Client: The site on this target has a histidine in a loop between helices. What surrounds it, and what binds there?

Consultant: Small hydrophobic side chains lie nearby, along with an arginine and a lysine. The target is a DUF2551 domain-containing protein from Methanocella, possibly just one domain of it, and the binder is a nanobody. All the structures and binding effects I describe are computed, and none is measured.

Client: Here are the sequences, with the nanobody numbered sequentially along its chain.

Target: MDFVVNEITKRLYEYLATDVHGIRRVVLQAFVKMKSLTADTLHRMLRERGFCITLKQVTAMLGVIHSKLGILHAHKNSYDSRYEYSLKEKYEGIVRKALASI

Starting nanobody: EVQLVESGGGLVQPGGSLRLSCAASGRTDSIAVVGWFRQAPGKGRELVASIDVDIGLTYYPDSVEGRFTISRDNAKRMVYLQMNSLRAEDTAVYYCAALGRSSRGVRYDYWGQGTQVTVSS

How do they meet?

Consultant: The histidine is the target's H21, which hydrogen-bonds to the binder's S50 in CDR2. The rest of CDR2 reaches the target's I23, R24, I53 and the helix carrying Q57, A60 and M61. From CDR1, V33 rests on the target's V20, while CDR3 meets T18 and V20. Each candidate is compared with the reference, the best design so far.

Client: The binder's I55 lies against the target's A60 and M61, and its backbone hydrogen-bonds to Q57. How does I55T fare?

Consultant: It is predicted to fare much worse. No reliable bound arrangement emerges. Threonine is smaller and more polar, so it probably covers this hydrophobic patch poorly.

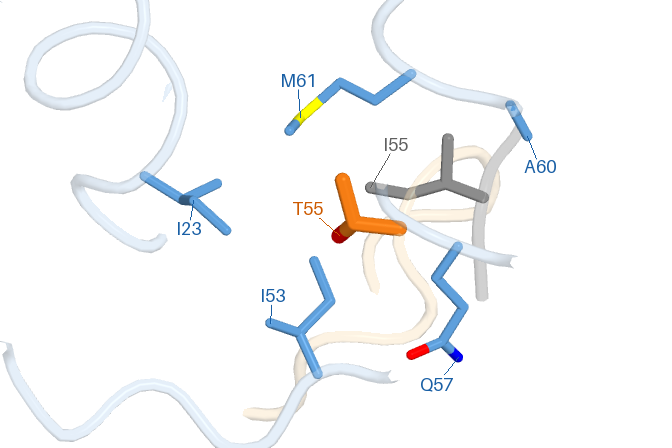
I55T near the target's Q57, A60 and M61, with the old side chain gray, the new one orange and target residues blue. Dashes in these pictures mark polar contacts in a single prediction; the text goes by what most predictions agree on, which may be fewer bonds.

Client: In CDR3, the binder's R101 sits near the target's K68, another positive charge. Is R101H favourable or unfavourable?

Consultant: Strongly unfavourable in the prediction, with no convincing placement on the target. A mostly neutral histidine should ease the repulsion, so that contact doesn't explain the result.

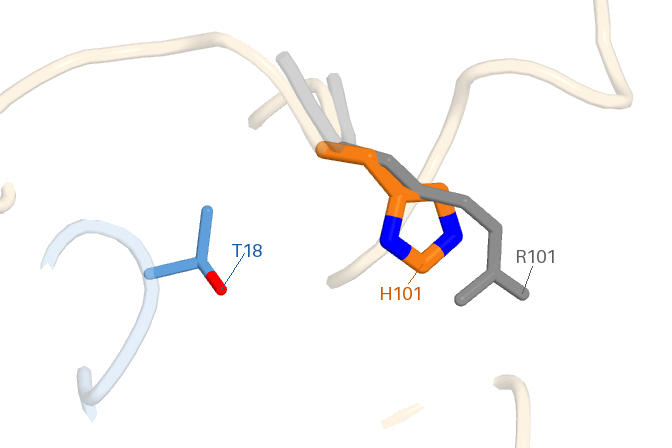
R101H beside the target's T18.

Client: Does I55L, at the isoleucine on the target's A60 and M61, make the binder stick better?

Consultant: No, predicted binding gets far worse, and the position of the binder becomes uncertain. Leucine has the same size and hydrophobicity but branches farther from the backbone, which suggests that shape matters here.

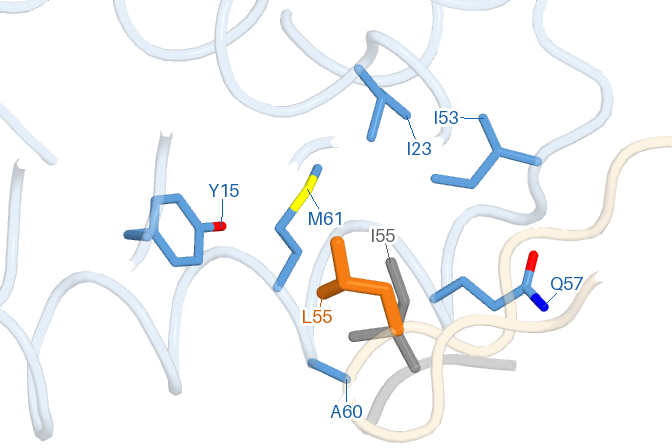
I55L laid onto the earlier design's pose, near the target's Q57, A60 and M61.

Client: With an aromatic ring facing that same patch, is I55Y a weaker or stronger partner?

Consultant: Much weaker, by the prediction. It finds no dependable pose, perhaps because the ring is too bulky for the space isoleucine fills.

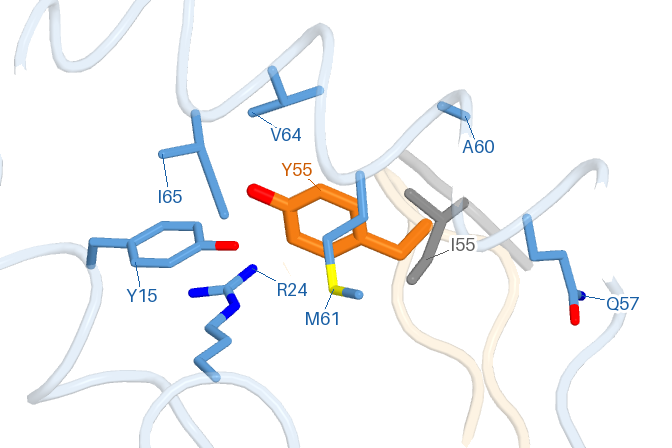
I55Y laid onto the earlier design's pose, near the target's A60, M61 and V64.

Client: The binder's D52 forms a salt bridge with the target's R24. Is D52I predicted to be an improvement?

Consultant: No, a large step backward, with no credible complex. Isoleucine cannot pair with a charge, and it likely leaves the arginine facing a greasy side chain.

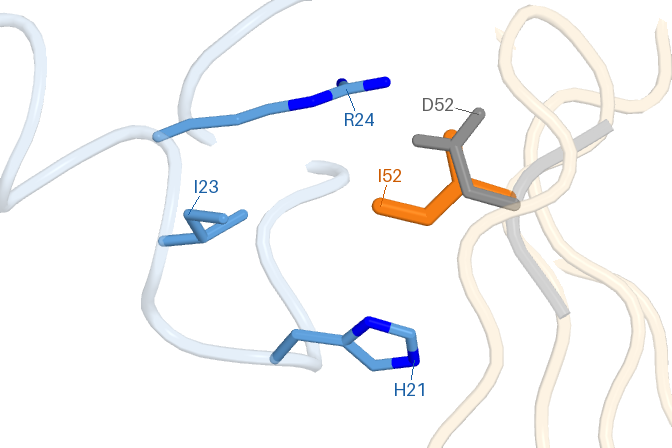
D52I beside the target's H21, I23 and R24.

Client: The binder's L57 nestles against the target's H21, I23 and I53. How does L57N compare with the reference?

Consultant: It fares about equally in the prediction, and the reference stays. However, the binder sits differently, with N57 against the target's Y13. The tie therefore doesn't show that asparagine suits leucine's original spot.

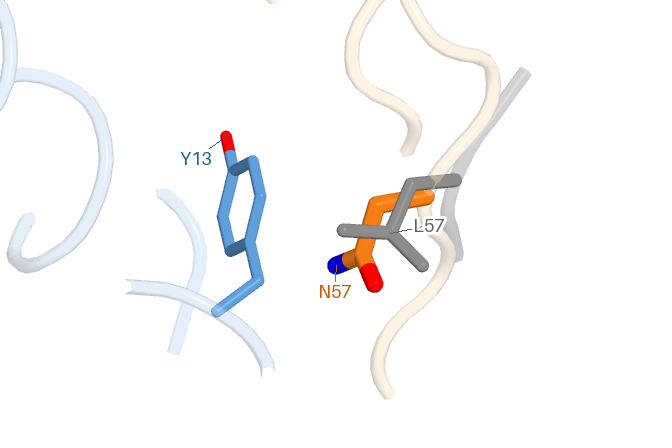
L57N near the target's Y13, with the old binder laid onto the new pose.

Client: R101K keeps the binder's positive charge near the target's K68. Is that favourable?

Consultant: It is predicted to be very unfavourable, and no trustworthy pose appears. Since charge alone isn't enough, arginine's reach or its flat guanidinium group may matter, though the contacts don't show how.

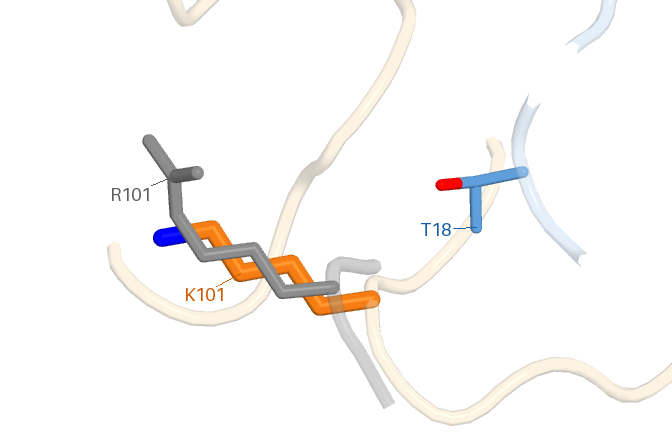
R101K beside the target's T18.

Client: The binder's S102 only grazes the target's E14. Does S102G help it stick?

Consultant: No, computed binding is far worse, without a well-defined complex. So faint a contact hardly accounts for that. Glycine may make CDR3 too flexible.

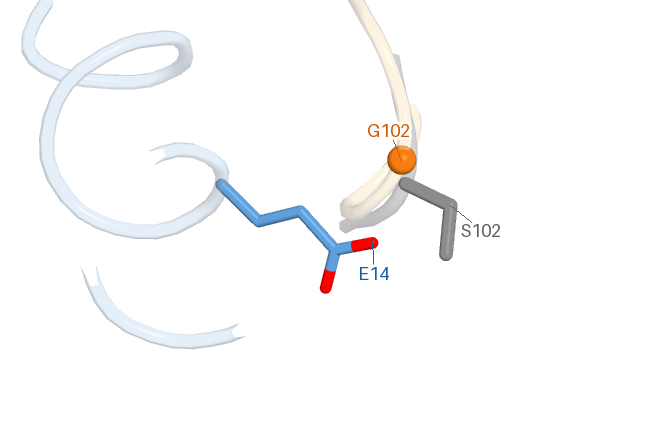
S102G beside the target's E14.

Client: Back at the leucine on the target's H21, I23 and I53, is L57V weaker or stronger?

Consultant: Far weaker, it appears from the prediction, with no settled placement. Valine is hydrophobic but shorter, and may fail to span those residues in the original pose.

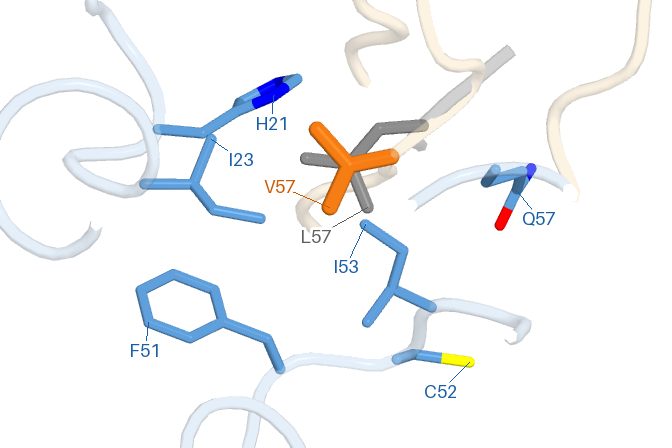
L57V near the target's H21, I23 and I53.

Client: The binder's G105, in CDR3, brushes the target's A17 and T18. Is G105S an improvement?

Consultant: Yes, a large predicted improvement, and it becomes the reference. Serine touches the same residues just as lightly, so the contacts don't explain the gain. Having a side chain here may restrict the backbone and steady the loop.

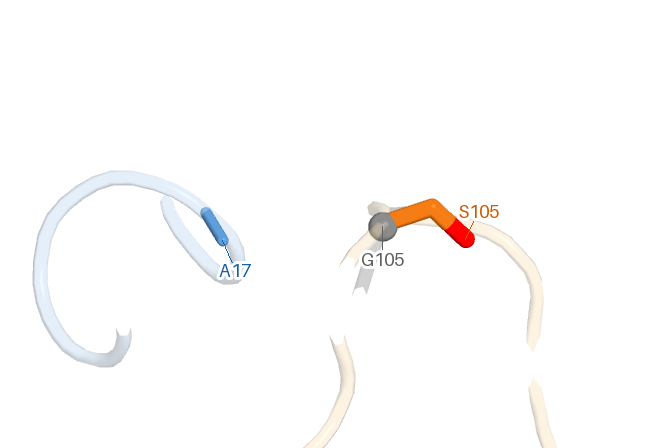
G105S beside the target's A17.

Client: In this reference, the binder's R101 skims the target's E14 and T18. How does R101H fare with S105 present?

Consultant: It is predicted to fare worse. This time there is a pose, with histidine lightly touching the target's E14, T18 and K68. Arginine again seems preferred, for reasons these marginal contacts leave unclear.

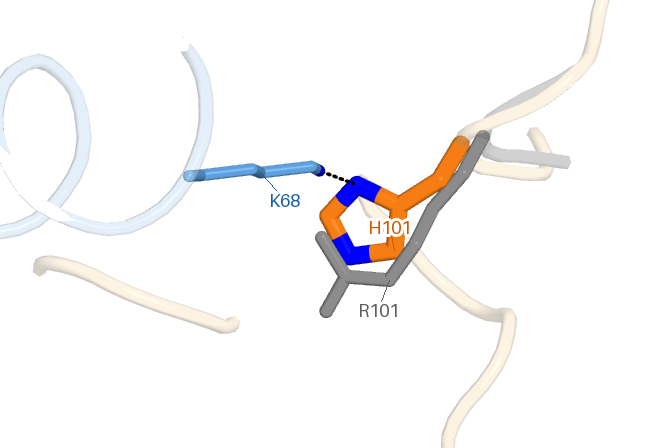
R101H near the target's K68.

Client: The binder's S103 has only glancing contact with the target's A17 and T18. Is S103R favourable or unfavourable?

Consultant: Highly unfavourable, according to the prediction, which yields no reliable pose. A long, charged side chain might crowd the target's helix or disturb CDR3.

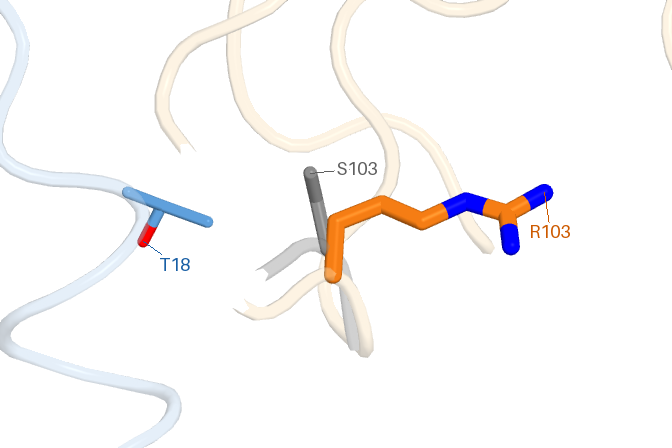
S103R beside the target's T18.

Client: In CDR2, the binder's D54 just reaches the target's V64. Does D54N improve binding?

Consultant: No, predicted binding falls sharply, and the complex is poorly defined. Asparagine keeps roughly the shape but drops the charge, so attraction to the target's nearby K68 may be what is lost.

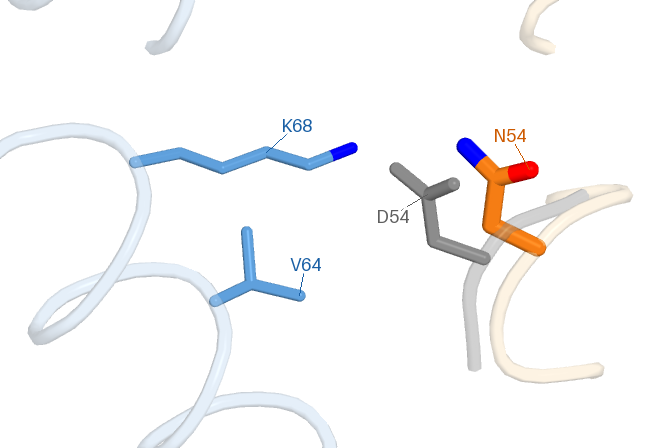
D54N near the target's V64 and K68.

Client: D54I puts a hydrophobic side chain by the target's V64 instead. Is it a weaker or stronger partner?

Consultant: Much weaker in the prediction, again with no convincing pose. Both replacements remove the negative charge, which suggests that it counts for more than packing against valine.

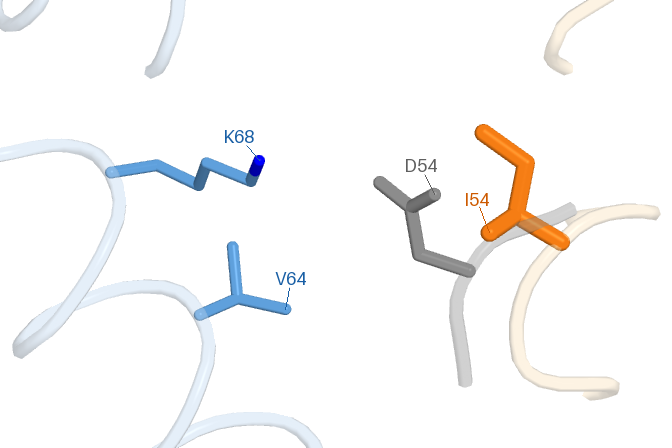
D54I near the target's V64 and K68.

Client: The binder's I55 still has its contacts with the target's Q57, A60 and M61. Is I55V an improvement on the reference?

Consultant: No, a predicted step backward. Valine stays against A60 and M61, but the backbone hydrogen bond to Q57 is absent. Taken with the other replacements, this suggests the patch suits isoleucine's combination of length, branching and hydrophobicity.

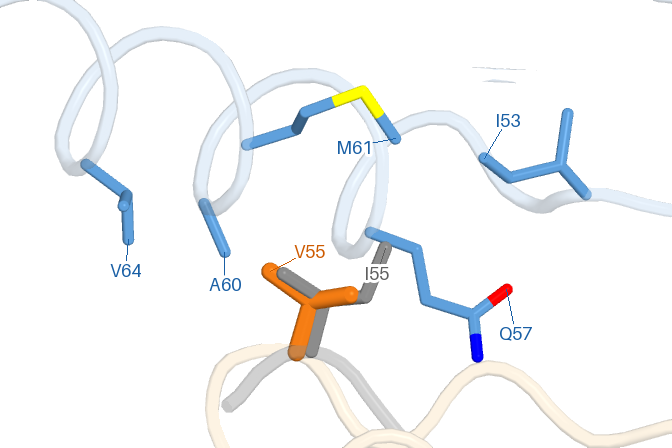
I55V near the target's Q57, A60 and M61.

Client: The binder's V106, in CDR3, rests on the target's T18 and V20. How does V106T fare?

Consultant: It is predicted to fare better, so the reference now carries G105S and V106T. Threonine has nearly valine's shape and keeps the same contacts. Its hydroxyl may suit this partly polar edge, though no new hydrogen bond appears.

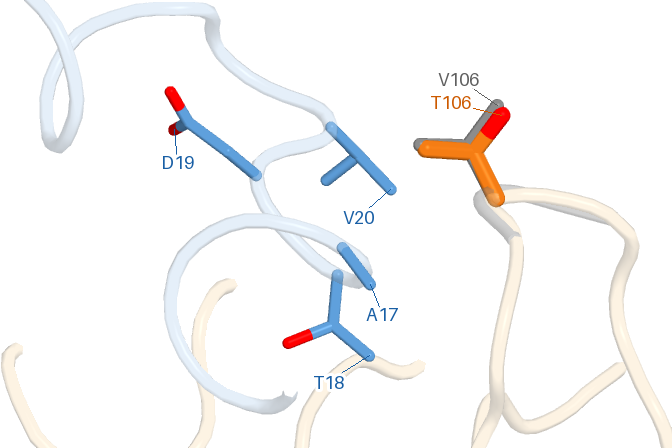
V106T near the target's T18, D19 and V20.

Client: The binder's S105 lightly touches the target's A17 and T18. Is S105D favourable or unfavourable?

Consultant: Neither; it looks neutral in the prediction, and serine stays. Aspartate makes the same faint contacts. That fits the idea that replacing glycine matters more than the particular polar group.

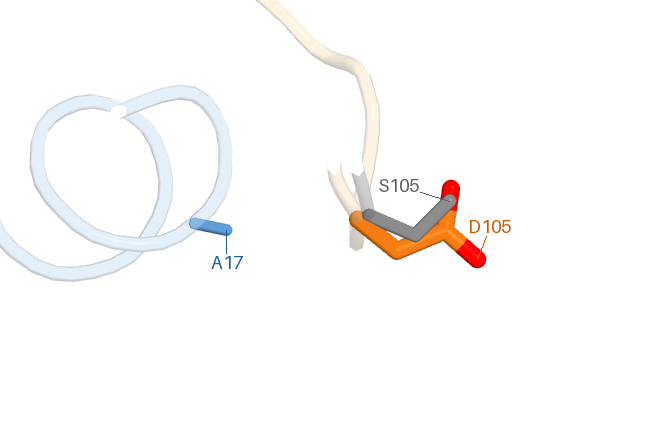
S105D beside the target's A17.

Client: And L57Y, where the binder's leucine meets the target's H21, I23 and I53: does it stick better?

Consultant: Yes, predicted binding improves, and this candidate becomes the reference. Tyrosine keeps those contacts and also reaches the target's C52. Its broad ring probably covers more of this surface, whereas the smaller residues either shift the pose or leave it uncertain.

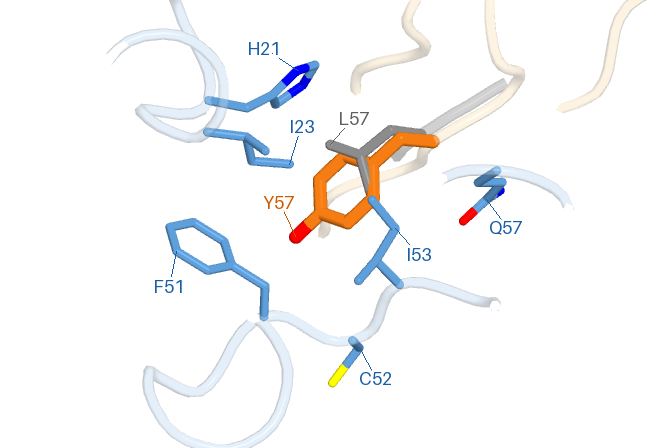
L57Y near the target's H21, I23, C52 and I53.

Client: Which design is best overall?

Consultant: The one carrying L57Y, G105S and V106T. It is predicted to bind far better than the start, and its interface is modelled with confidence.

Final nanobody: EVQLVESGGGLVQPGGSLRLSCAASGRTDSIAVVGWFRQAPGKGRELVASIDVDIGYTYYPDSVEGRFTISRDNAKRMVYLQMNSLRAEDTAVYYCAALGRSSRSTRYDYWGQGTQVTVSS

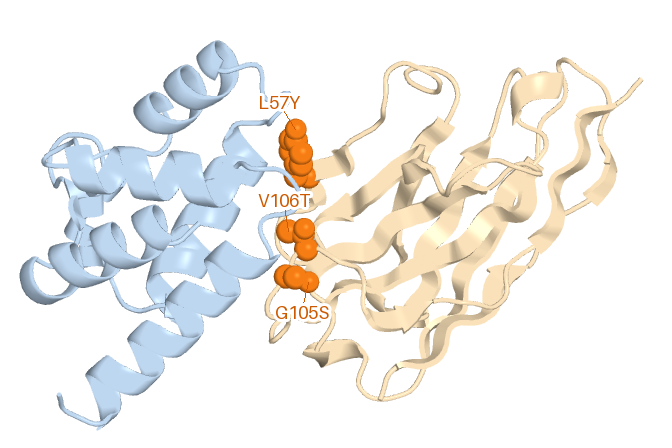
The whole final complex, with the target pale blue, the binder pale orange and the side chains that differ from the start as orange spheres.

Client: So what does this target want from a binder?

Consultant: The predictions favor an interface carried largely by CDR2. The binder's D52 and D54 supply negative charges, which in the final model pair with the target's R24 and K68. Isoleucine at binder position 55 fits against A60 and M61, and tyrosine at 57 covers H21, I23, C52 and I53. The binder's S50 and Y59 also meet H21, G56 makes a backbone hydrogen bond to Q57, V33 lies on V20, and L99 on T18, though no mutation tests those positions.

In CDR3, the predictions favor serine or aspartate over glycine at 105, and threonine at 106 against the target's T18 and V20. They also favor keeping R101, despite its closeness to the target's K68, and the serines at 102 and 103. They argue against removing either CDR2 charge, reshaping I55, shortening position 57 to valine, or treating a CDR3 residue as expendable because it makes little contact.